# Reading a Helical Interface Through Serial Substitutions

The target is a PPOX class F420-dependent oxidoreductase from Acrocarpospora.

Target sequence: MSGSQLGGEGGYVGAMEQREARERFLRARAGVLGTGGSDDGPHLVPIVFVVEGDVIAFAVDHKPKRTKDLRRLRNIARDDRVCVLVDHYEEDWTRLWWVRADGRAGVVEDAGVQEEWIGRLVERYEQYREQRPEGPVVAISVERWRGWSYQALDE

Starting binder sequence: MSMRSLMLMVKTLIEIARRKAEKNDSPYTKEVIRKAAEVLREAAGSEPSPEIMEELREAFRELKRVLR

Predicted complex (target, then binder):
């Protein structure tokens, strides 16, 4: 009854259920990692990743070509709260969506655990099959999968 | 979820919790420990082989050590 004649305002924040947000995240091939913990404000970098359950993992090149790779490790050490955003843009705006995983990041230093994650990355990405990442691996323990889609907002 | 995936998750979460405990970062350690315990209970409840059950017991002992 509330808002039925006025187009309804309820529920737009929860338009995408956590399970659906996770499923869209899993299908994505890349996302943007957000970190804090820097005096310079928030830091954003693109990542490729694999997911098992509610854990997201990605590799950091051990021979950093740029200072930015070292910065994300320092940011996580100072403040482990991170997010990863995946979005979909196209000109038909009724098909827009985004999903975001919010969680806590840590560096995986156990060689066996690191190699398991690297193996999964190599399976998923051809570039890693050609140039295997050496790590370290960063793992994110996801606390929330959130998302929004335009069509659910119109409902 | 496969048992291999569950074991990878458990080992990863314990590693993260151990590193945070070493840095005296206790508020975040409790949440990661809680997730590790949840995955351990799921793995144990799936009637794993005796070999995998021994791995689960070692993971549980390690989780207890992180709590101290």
């Amino acid at each position: 009854m509330s808002g039925s004649q006025l187009g309804g305002e309820g529920g737009y924040v929860g338009a995408m259920e956590q399970r659906e947000a996770r499923e869209r995240f899993l299908r994505a091939r890349a996302g943007v990692l957000g970190t804090g913990g820097s005096d310079d404000g928030p830091h954003l970098v693109p990542i490729v990743f694999v997911v098992e359950g509610d854990v997201i993992a990605f590799a950091v090149d051990h021979k950093p070509k740029r200072t930015k790779d070292l910065r994300r490790l320092r940011n996580i050490a100072r403040d482990d709260r991170v997010c990863v955003l995946v979005d979909h843009y196209e000109e038909d705006w009724t098909r827009l969506w985004w999903v975001r995983a919010d969680g806590r990041a840590g560096v995986v230093e156990d060689a066996g655990v690191q190699e398991e994650w690297i193996g999964r990355l190599v399976e998923r990405y051809e570039q890693y099959r050609e140039q295997r990442p050496e790590g370290p691996v960063v793992a994110i323990s996801v606390e929330r999968w959130r998302g929004w889609s335009y069509q659910a907002l119109d409902e | 979820m496969s048992m291999r995936s569950l074991m990878l998750m458990v080992k990863t979460l314990i590693e993260i919790a151990r590193r945070k405990a070493e840095k005296n970062d206790s508020p975040y350690t409790k949440e990661v420990i809680r997730k590790a315990a949840e995955v351990l209970r799921e793995a144990a409840g799936s009637e794993p082989s005796p070999e995998i059950m021994e791995e689960l017991r070692e993971a549980f002992r390690e989780l207890k050590r992180v709590l101290r």

Nothing here was measured in a laboratory: the structures are computed models, and each effect was called from a structure prediction model's own scoring of the interface.

## Trial 1: S5A, M9R, E15V

S5A, M9R and E15V binding outlook: likely strongly negative, by prediction. The starting design stayed the current lead. In it, helix 1 placed S5 in an H-bond with the target's E52, M9 against the target's E52 and G53, and E15 beside the target's V108 and E109. The variant's pose was too uncertain to read. One plausible cost was S5A, since alanine cannot replace the serine hydroxyl's H-bond.

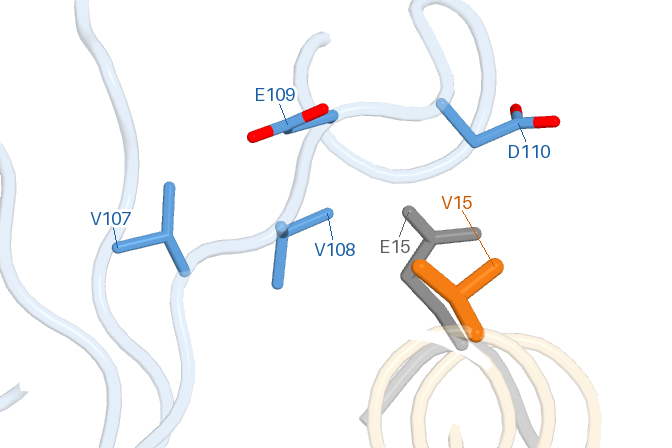
E15V laid onto the earlier design's pose, near target V107, V108, E109 and D110; old side chain gray, new one orange, target residues blue. Dashes in these pictures mark polar contacts in a single prediction; the description keeps to bonds found in a majority of the models.

## Trial 2: M9K, R19K

If M9K and R19K were engineered into this binder, the target would be expected to find it a looser partner, so the lead did not change. M9 had rested on the target's E52 and G53, while R19, further along helix 1, had formed a salt bridge with the target's E109. Lysine keeps the positive charge at 19 but replaces a greasy side chain at 9. The new contacts could not be resolved, so the loss cannot be assigned to either substitution.

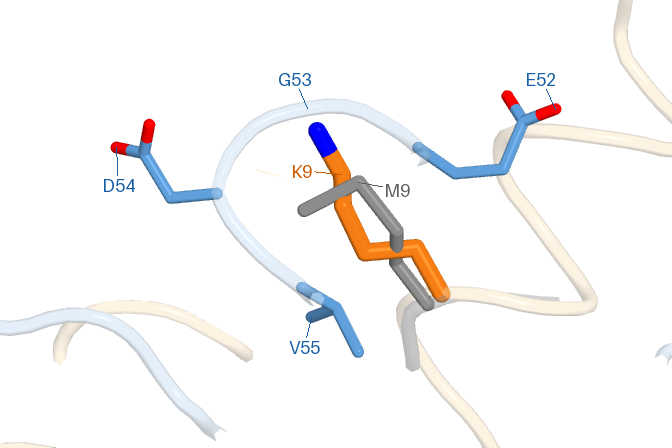
M9K near target E52, G53, D54 and V55.

## Trial 3: K11S, E15F, K35E

Given K11S, E15F and K35E, the model would expect binding that is greatly diminished. The lead was kept. Previously K11 lay along the target's V113, E15 reached the backbone of the target's E109, and K35 on helix 2 made an H-bond to the backbone of the target's V142. The variant had no reliable pose. K11S probably gave up reach, because serine is much shorter than lysine.

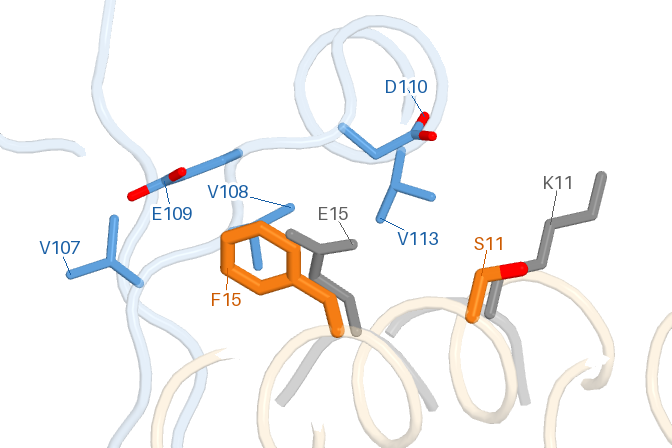
E15F and K11S laid onto the earlier design's pose, near target V107, V108, E109, D110 and V113.

## Trial 4: I16T, K35R

If I16T and K35R were made, binding of this binder to the target would probably be compromised, and the lead remained in place. I16, on helix 1, had sat against the target's A139; K35 had bonded to the backbone of the target's V142. Threonine is smaller and more polar than isoleucine, which may suit the alanine contact less well. The model's uncertainty about the new pose leaves that unconfirmed.

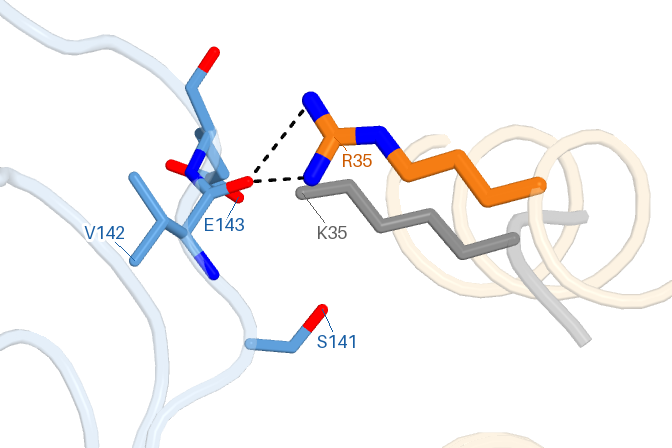
K35R near target S141, V142 and E143.

## Trial 5: K11R, E15V, K35R

The complex formed by the target and the binder bearing K11R, E15V and K35R is likely little different from the current lead, which was retained. This time the contacts were readable. R11 kept its place against the target's V113 and added a salt bridge with the target's E116. V15 gave up E15's contacts with V108 and E109 for one with D110. R35 exchanged a backbone H-bond for a salt bridge with the target's D54. These predicted gains and losses may roughly have cancelled.

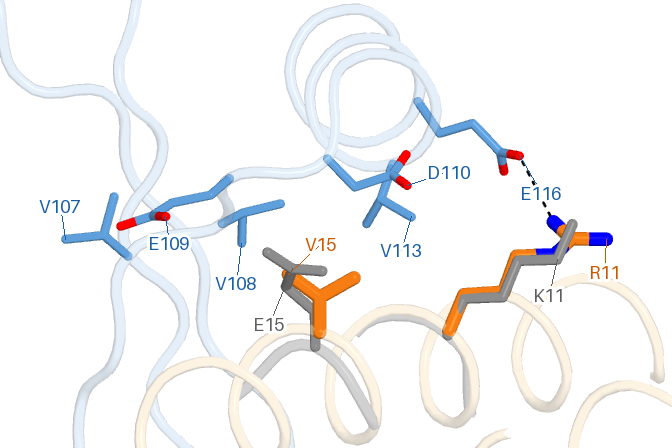
E15V and K11R near target V107, V108, E109, D110, V113 and E116.

## Trial 6: M9A, E15L, G45K

So here's the deal with the M9A, E15L and G45K variant: it is predicted to bind the target about the same, and the lead stood. A9 still met the target's E52 but lost G53. L15 swapped E15's polar contacts for the target's D110 and V113, where its greasy side chain may suit the valine. Position 45, on helix 2, had no steady target contact before or after.

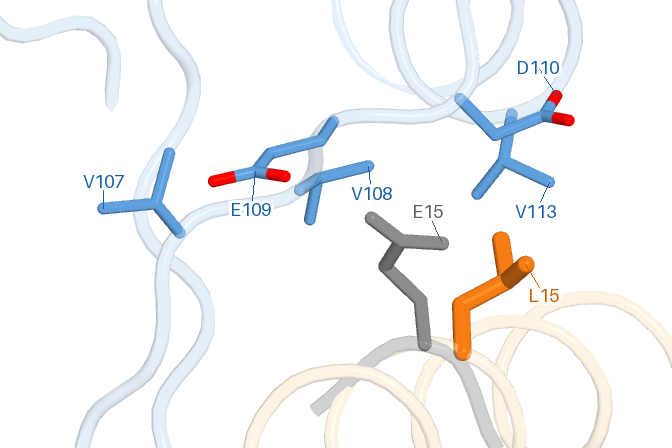
E15L near target V107, V108, E109, D110 and V113.

## Trial 7: L8H, M9Q, K20E

L8H, M9Q and K20E binding outlook: likely strongly negative, by prediction. The lead was unchanged. L8 had nestled among the target's E116, W117 and R120, and K20 had formed a salt bridge with the target's D80. No dependable pose emerged for the variant. K20E reverses a charge facing an acidic residue, so repulsion is a reasonable suspicion, though three substitutions arrived together.

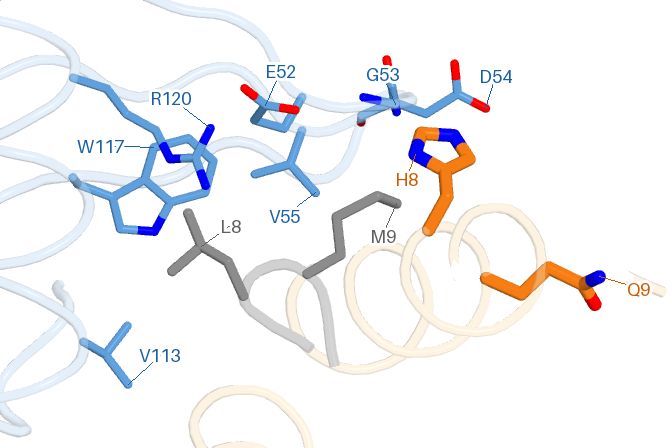
L8H and M9Q laid onto the earlier design's pose, near target E52, G53, D54, V55, V113, W117 and R120.

## Trial 8: T12V, I16T, Y28H

If T12V, I16T and Y28H were engineered into this binder, the target would be expected to find it a looser partner; the lead was kept. T12 had both touched and H-bonded to the target's W117, I16 had met A139, and Y28 on helix 2 had lain against the target's R104. Valine resembles threonine in size but lacks its hydroxyl, so the W117 H-bond was probably lost. The new arrangement itself was unclear.

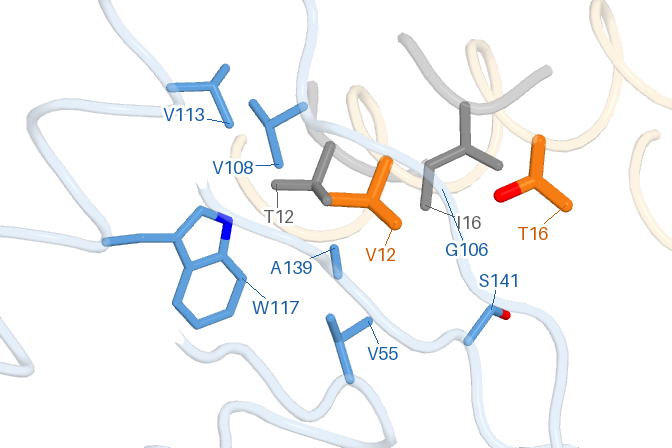
T12V and I16T near target V55, G106, V108, V113, W117, A139 and S141.

## Trial 9: L8R, I16V, Y28I

Given L8R, I16V and Y28I, the model would expect binding that is greatly diminished, leaving the lead as it was. L8 had lain against the target's E116, W117 and R120. An arginine there could attract E116, but it would also bring positive charge towards R120 and remove a greasy contact. The pose was not trustworthy enough to show which effect mattered, or how much the other two substitutions contributed.

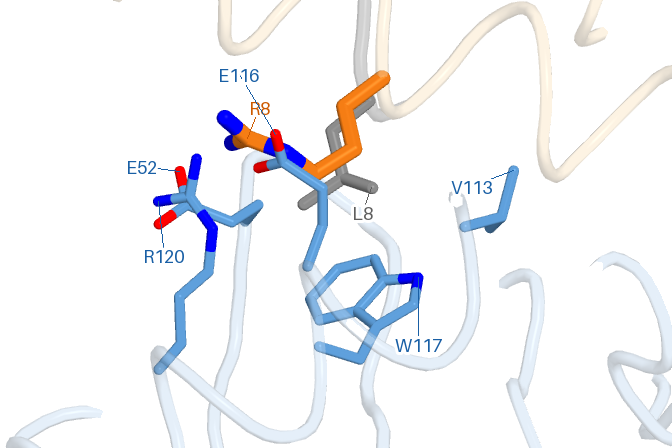
L8R laid onto the earlier design's pose, near target E52, V113, E116, W117 and R120.

## Trial 10: S5F, Y28L

If S5F and Y28L were made, binding of this binder to the target would probably be compromised. The lead held. S5 had H-bonded to the target's E52, and Y28 had sat against the target's R104. Phenylalanine is far bulkier than serine and cannot make that side-chain H-bond, a likely handicap beside an acidic residue. With no clear pose, the share due to Y28L stays unknown.

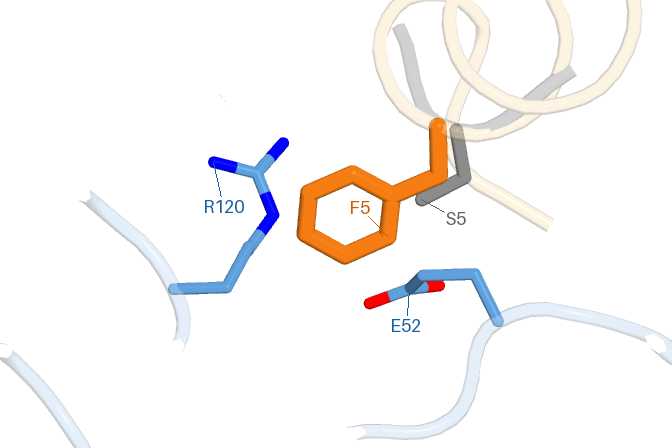
S5F near target E52 and R120.

## Trial 11: R4V, L8A, K23R

The complex formed by the target and the binder bearing R4V, L8A and K23R is likely much looser than with the current lead, which was therefore retained. R4 had only grazed the target's E116 and R120, and K23 had done little more with A77. L8 was the substantial contact, against E116, W117 and R120. Alanine's small side chain probably filled that site poorly, although the variant's pose was unresolved.

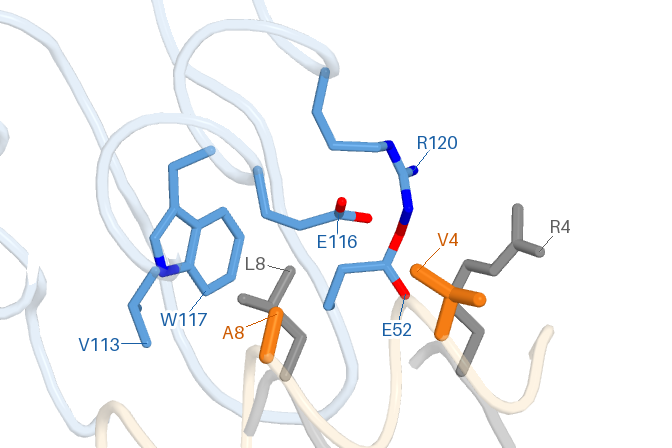
L8A and R4V near target E52, V113, E116, W117 and R120.

## Trial 12: M9Q, R19K

So here's the deal with the M9Q and R19K variant: it is predicted to bind the target far better, and it became the current lead. Q9 lay against the target's E52 and V55. K19 kept the salt bridge with E109 and added an H-bond to the backbone of V107. Trial 2 had the same R19K with lysine at 9, so on this background the model clearly preferred glutamine to lysine there. Glutamine's neutral polarity may suit a site with both acidic and greasy neighbors.

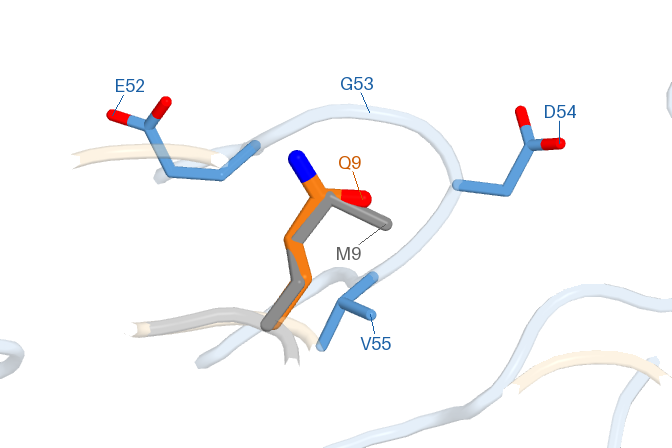
M9Q near target E52, G53, D54 and V55.

## Trial 13: M1E, Q9A, I16F

M1E, Q9A and I16F binding outlook: likely strongly positive, by prediction. This variant became the current lead. F16 spread from A139 alone to the target's G106, V107, V108 and A139, plausibly because its ring is larger. E1 and A9 made only slight contacts. The pose also shifted, with S5 gaining an H-bond to the backbone of G53 and K11 a salt bridge with E116, so the gain belongs to the set.

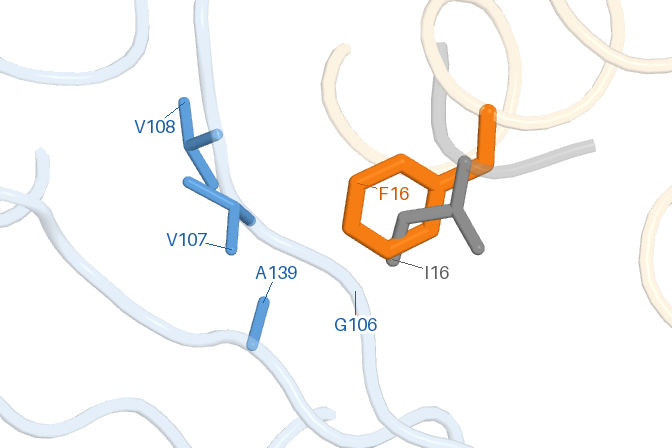
I16F near target G106, V107, V108 and A139.

## Trial 14: E15L, R57E, F60M

If E15L, R57E and F60M were engineered into this binder, the target would be expected to find it a tighter partner, and the variant took over as the current lead. L15 left E109, an acidic neighbor of the old glutamate, and met D110 and V113. Removing that like charge may have helped. On helix 3, M60 touched G53 and D54, while position 57 made no steady contact. E1 now formed a salt bridge with the target's R22.

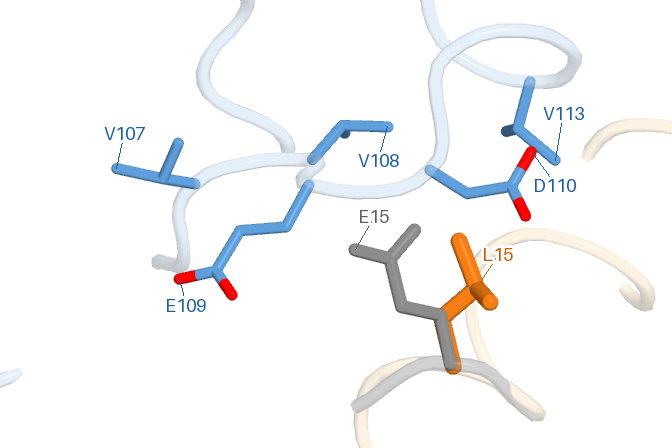
E15L near target V107, V108, E109, D110 and V113.

## Trial 15: K11Q, F16E, M60W

Given K11Q, F16E and M60W, the model would expect binding that is greatly diminished; the lead was kept. Q11 lost the salt bridge with the target's E116. E16 still touched G106 but no longer A139, and W60 kept D54 but not G53. Glutamine carries no charge, which explains the lost salt bridge, but not how the damage divides among the three.

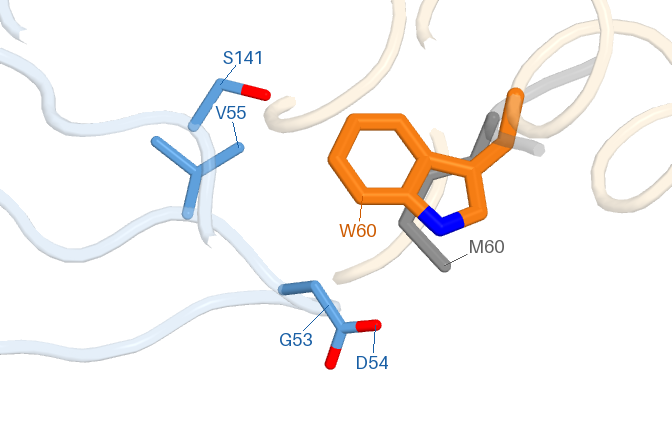
M60W near target G53, D54, V55 and S141.

## Trial 16: E1D, A9S, F16L

If E1D, A9S and F16L were made, binding of this binder to the target would probably be badly compromised, so the lead stayed. D1 had no steady contact, whereas E1 had held the target's R22 and the backbone of G53. S9 moved from V55 to E52, and L16 kept G106 but lost A139. Aspartate has the same charge as glutamate but is shorter, perhaps too short to reach R22.

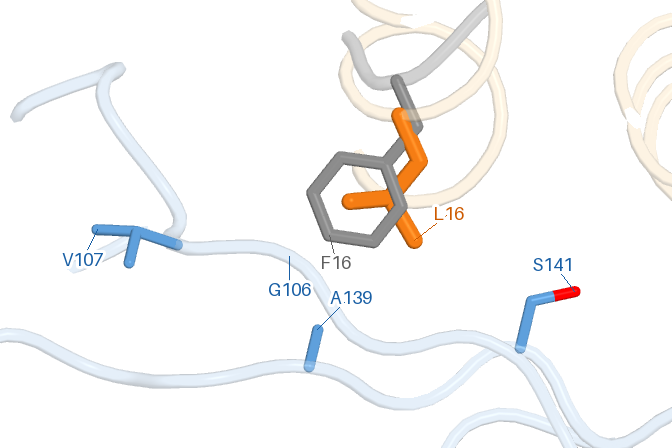
F16L near target G106, V107, A139 and S141.

## Trial 17: R4K, A9L, F16Y

The complex formed by the target and the binder bearing R4K, A9L and F16Y is likely much looser than with the current lead, which was not replaced. Y16 kept G106 and A139 and even added H-bonds to their backbones. L9 gained contacts with E52 and W117. But K4 lost R4's salt bridge with the target's E123, and E1 lost R22. The bulk of L9 may have disturbed the fit; local gains did not guarantee a better prediction.

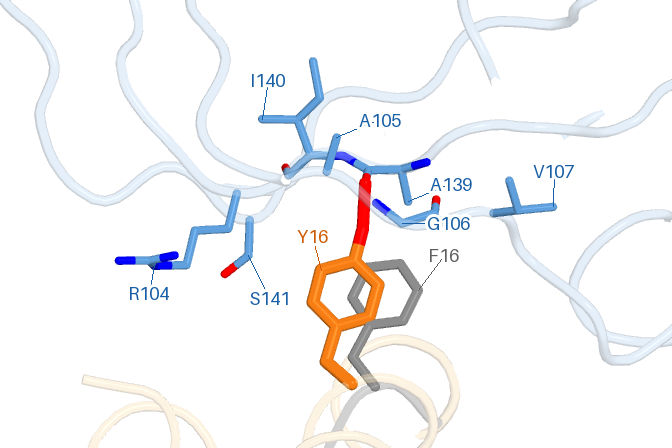
F16Y near target R104, A105, G106, V107, A139, I140 and S141.

## Trial 18: E1R, K19E, L67A

So here's the deal with the E1R, K19E and L67A variant: it is predicted to bind the target far worse, and the lead remained. E1 had paired with the target's R22 and K19 with the target's E109. Both substitutions reverse the charge, so each probably turned attraction into repulsion. L67, on helix 3, had only brushed R104 and S141. The pose could not be read.

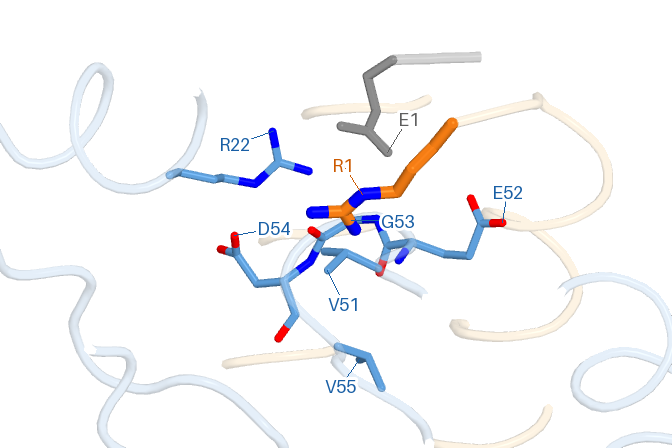
E1R laid onto the earlier design's pose, near target R22, V51, E52, G53, D54 and V55.

## Trial 19: L8F, R68E

L8F and R68E binding outlook: likely strongly negative, by prediction. The lead was unchanged. F8 kept the target's E116, W117 and R120 and added V113, yet S5 lost E52 and the backbone of G53, and M60 lost G53. R68 had lain against the target's E143; E68 made no steady contact there, perhaps because like charges repel. The two effects cannot be separated.

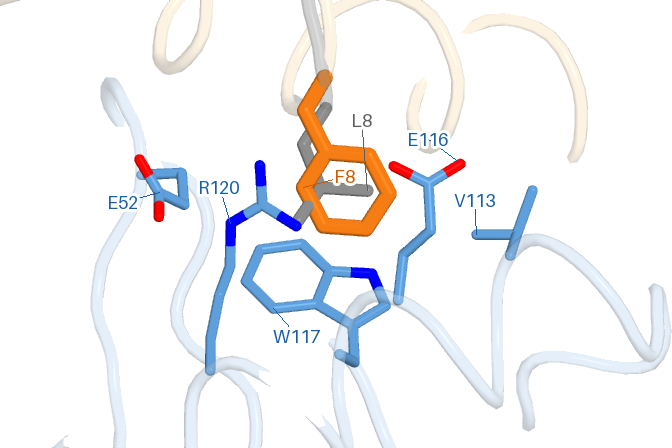
L8F near target E52, V113, E116, W117 and R120.

## The Final Design

The overall best was the variant from trial 14, predicted to bind far better than the starting design.

Final binder sequence: ESMRSLMLAVKTLILFARKKAEKNDSPYTKEVIRKAAEVLREAAGSEPSPEIMEELEEAMRELKRVLR

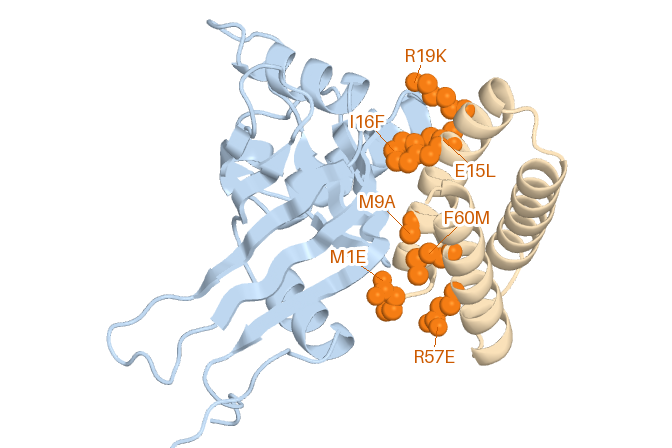
The whole final complex, with target pale blue, binder pale orange, and side chains that differ from the start as orange spheres.

## What This Target Wants from a Binder

The predictions favor a helix 1 that combines a greasy face with well-placed charges. Position 8 carries leucine against the target's E116, W117 and R120; every variant that changed it, whether to something polar, small or aromatic, was predicted to be far worse, though always alongside other substitutions. Position 16 did best as phenylalanine against G106 and A139, with the same caution about company. Position 15 tolerated leucine beside D110 and V113.

Position 9 is more subtle. Glutamine was favored over lysine in one direct comparison, and alanine later served well in the lead. Arginine, serine and leucine appeared only in losing combinations.

Charge should complement the target: an acid at 1 long enough to reach R22, and bases at 4, 11, 19 and 64 for E123, E116, E109 and D54. S5 and T12 add small polar groups facing E52 and W117, and M60 covers G53 and D54. The predictions advise against reversing these charges, trimming leucine 8, or trusting one new contact when the rest of the interface may move.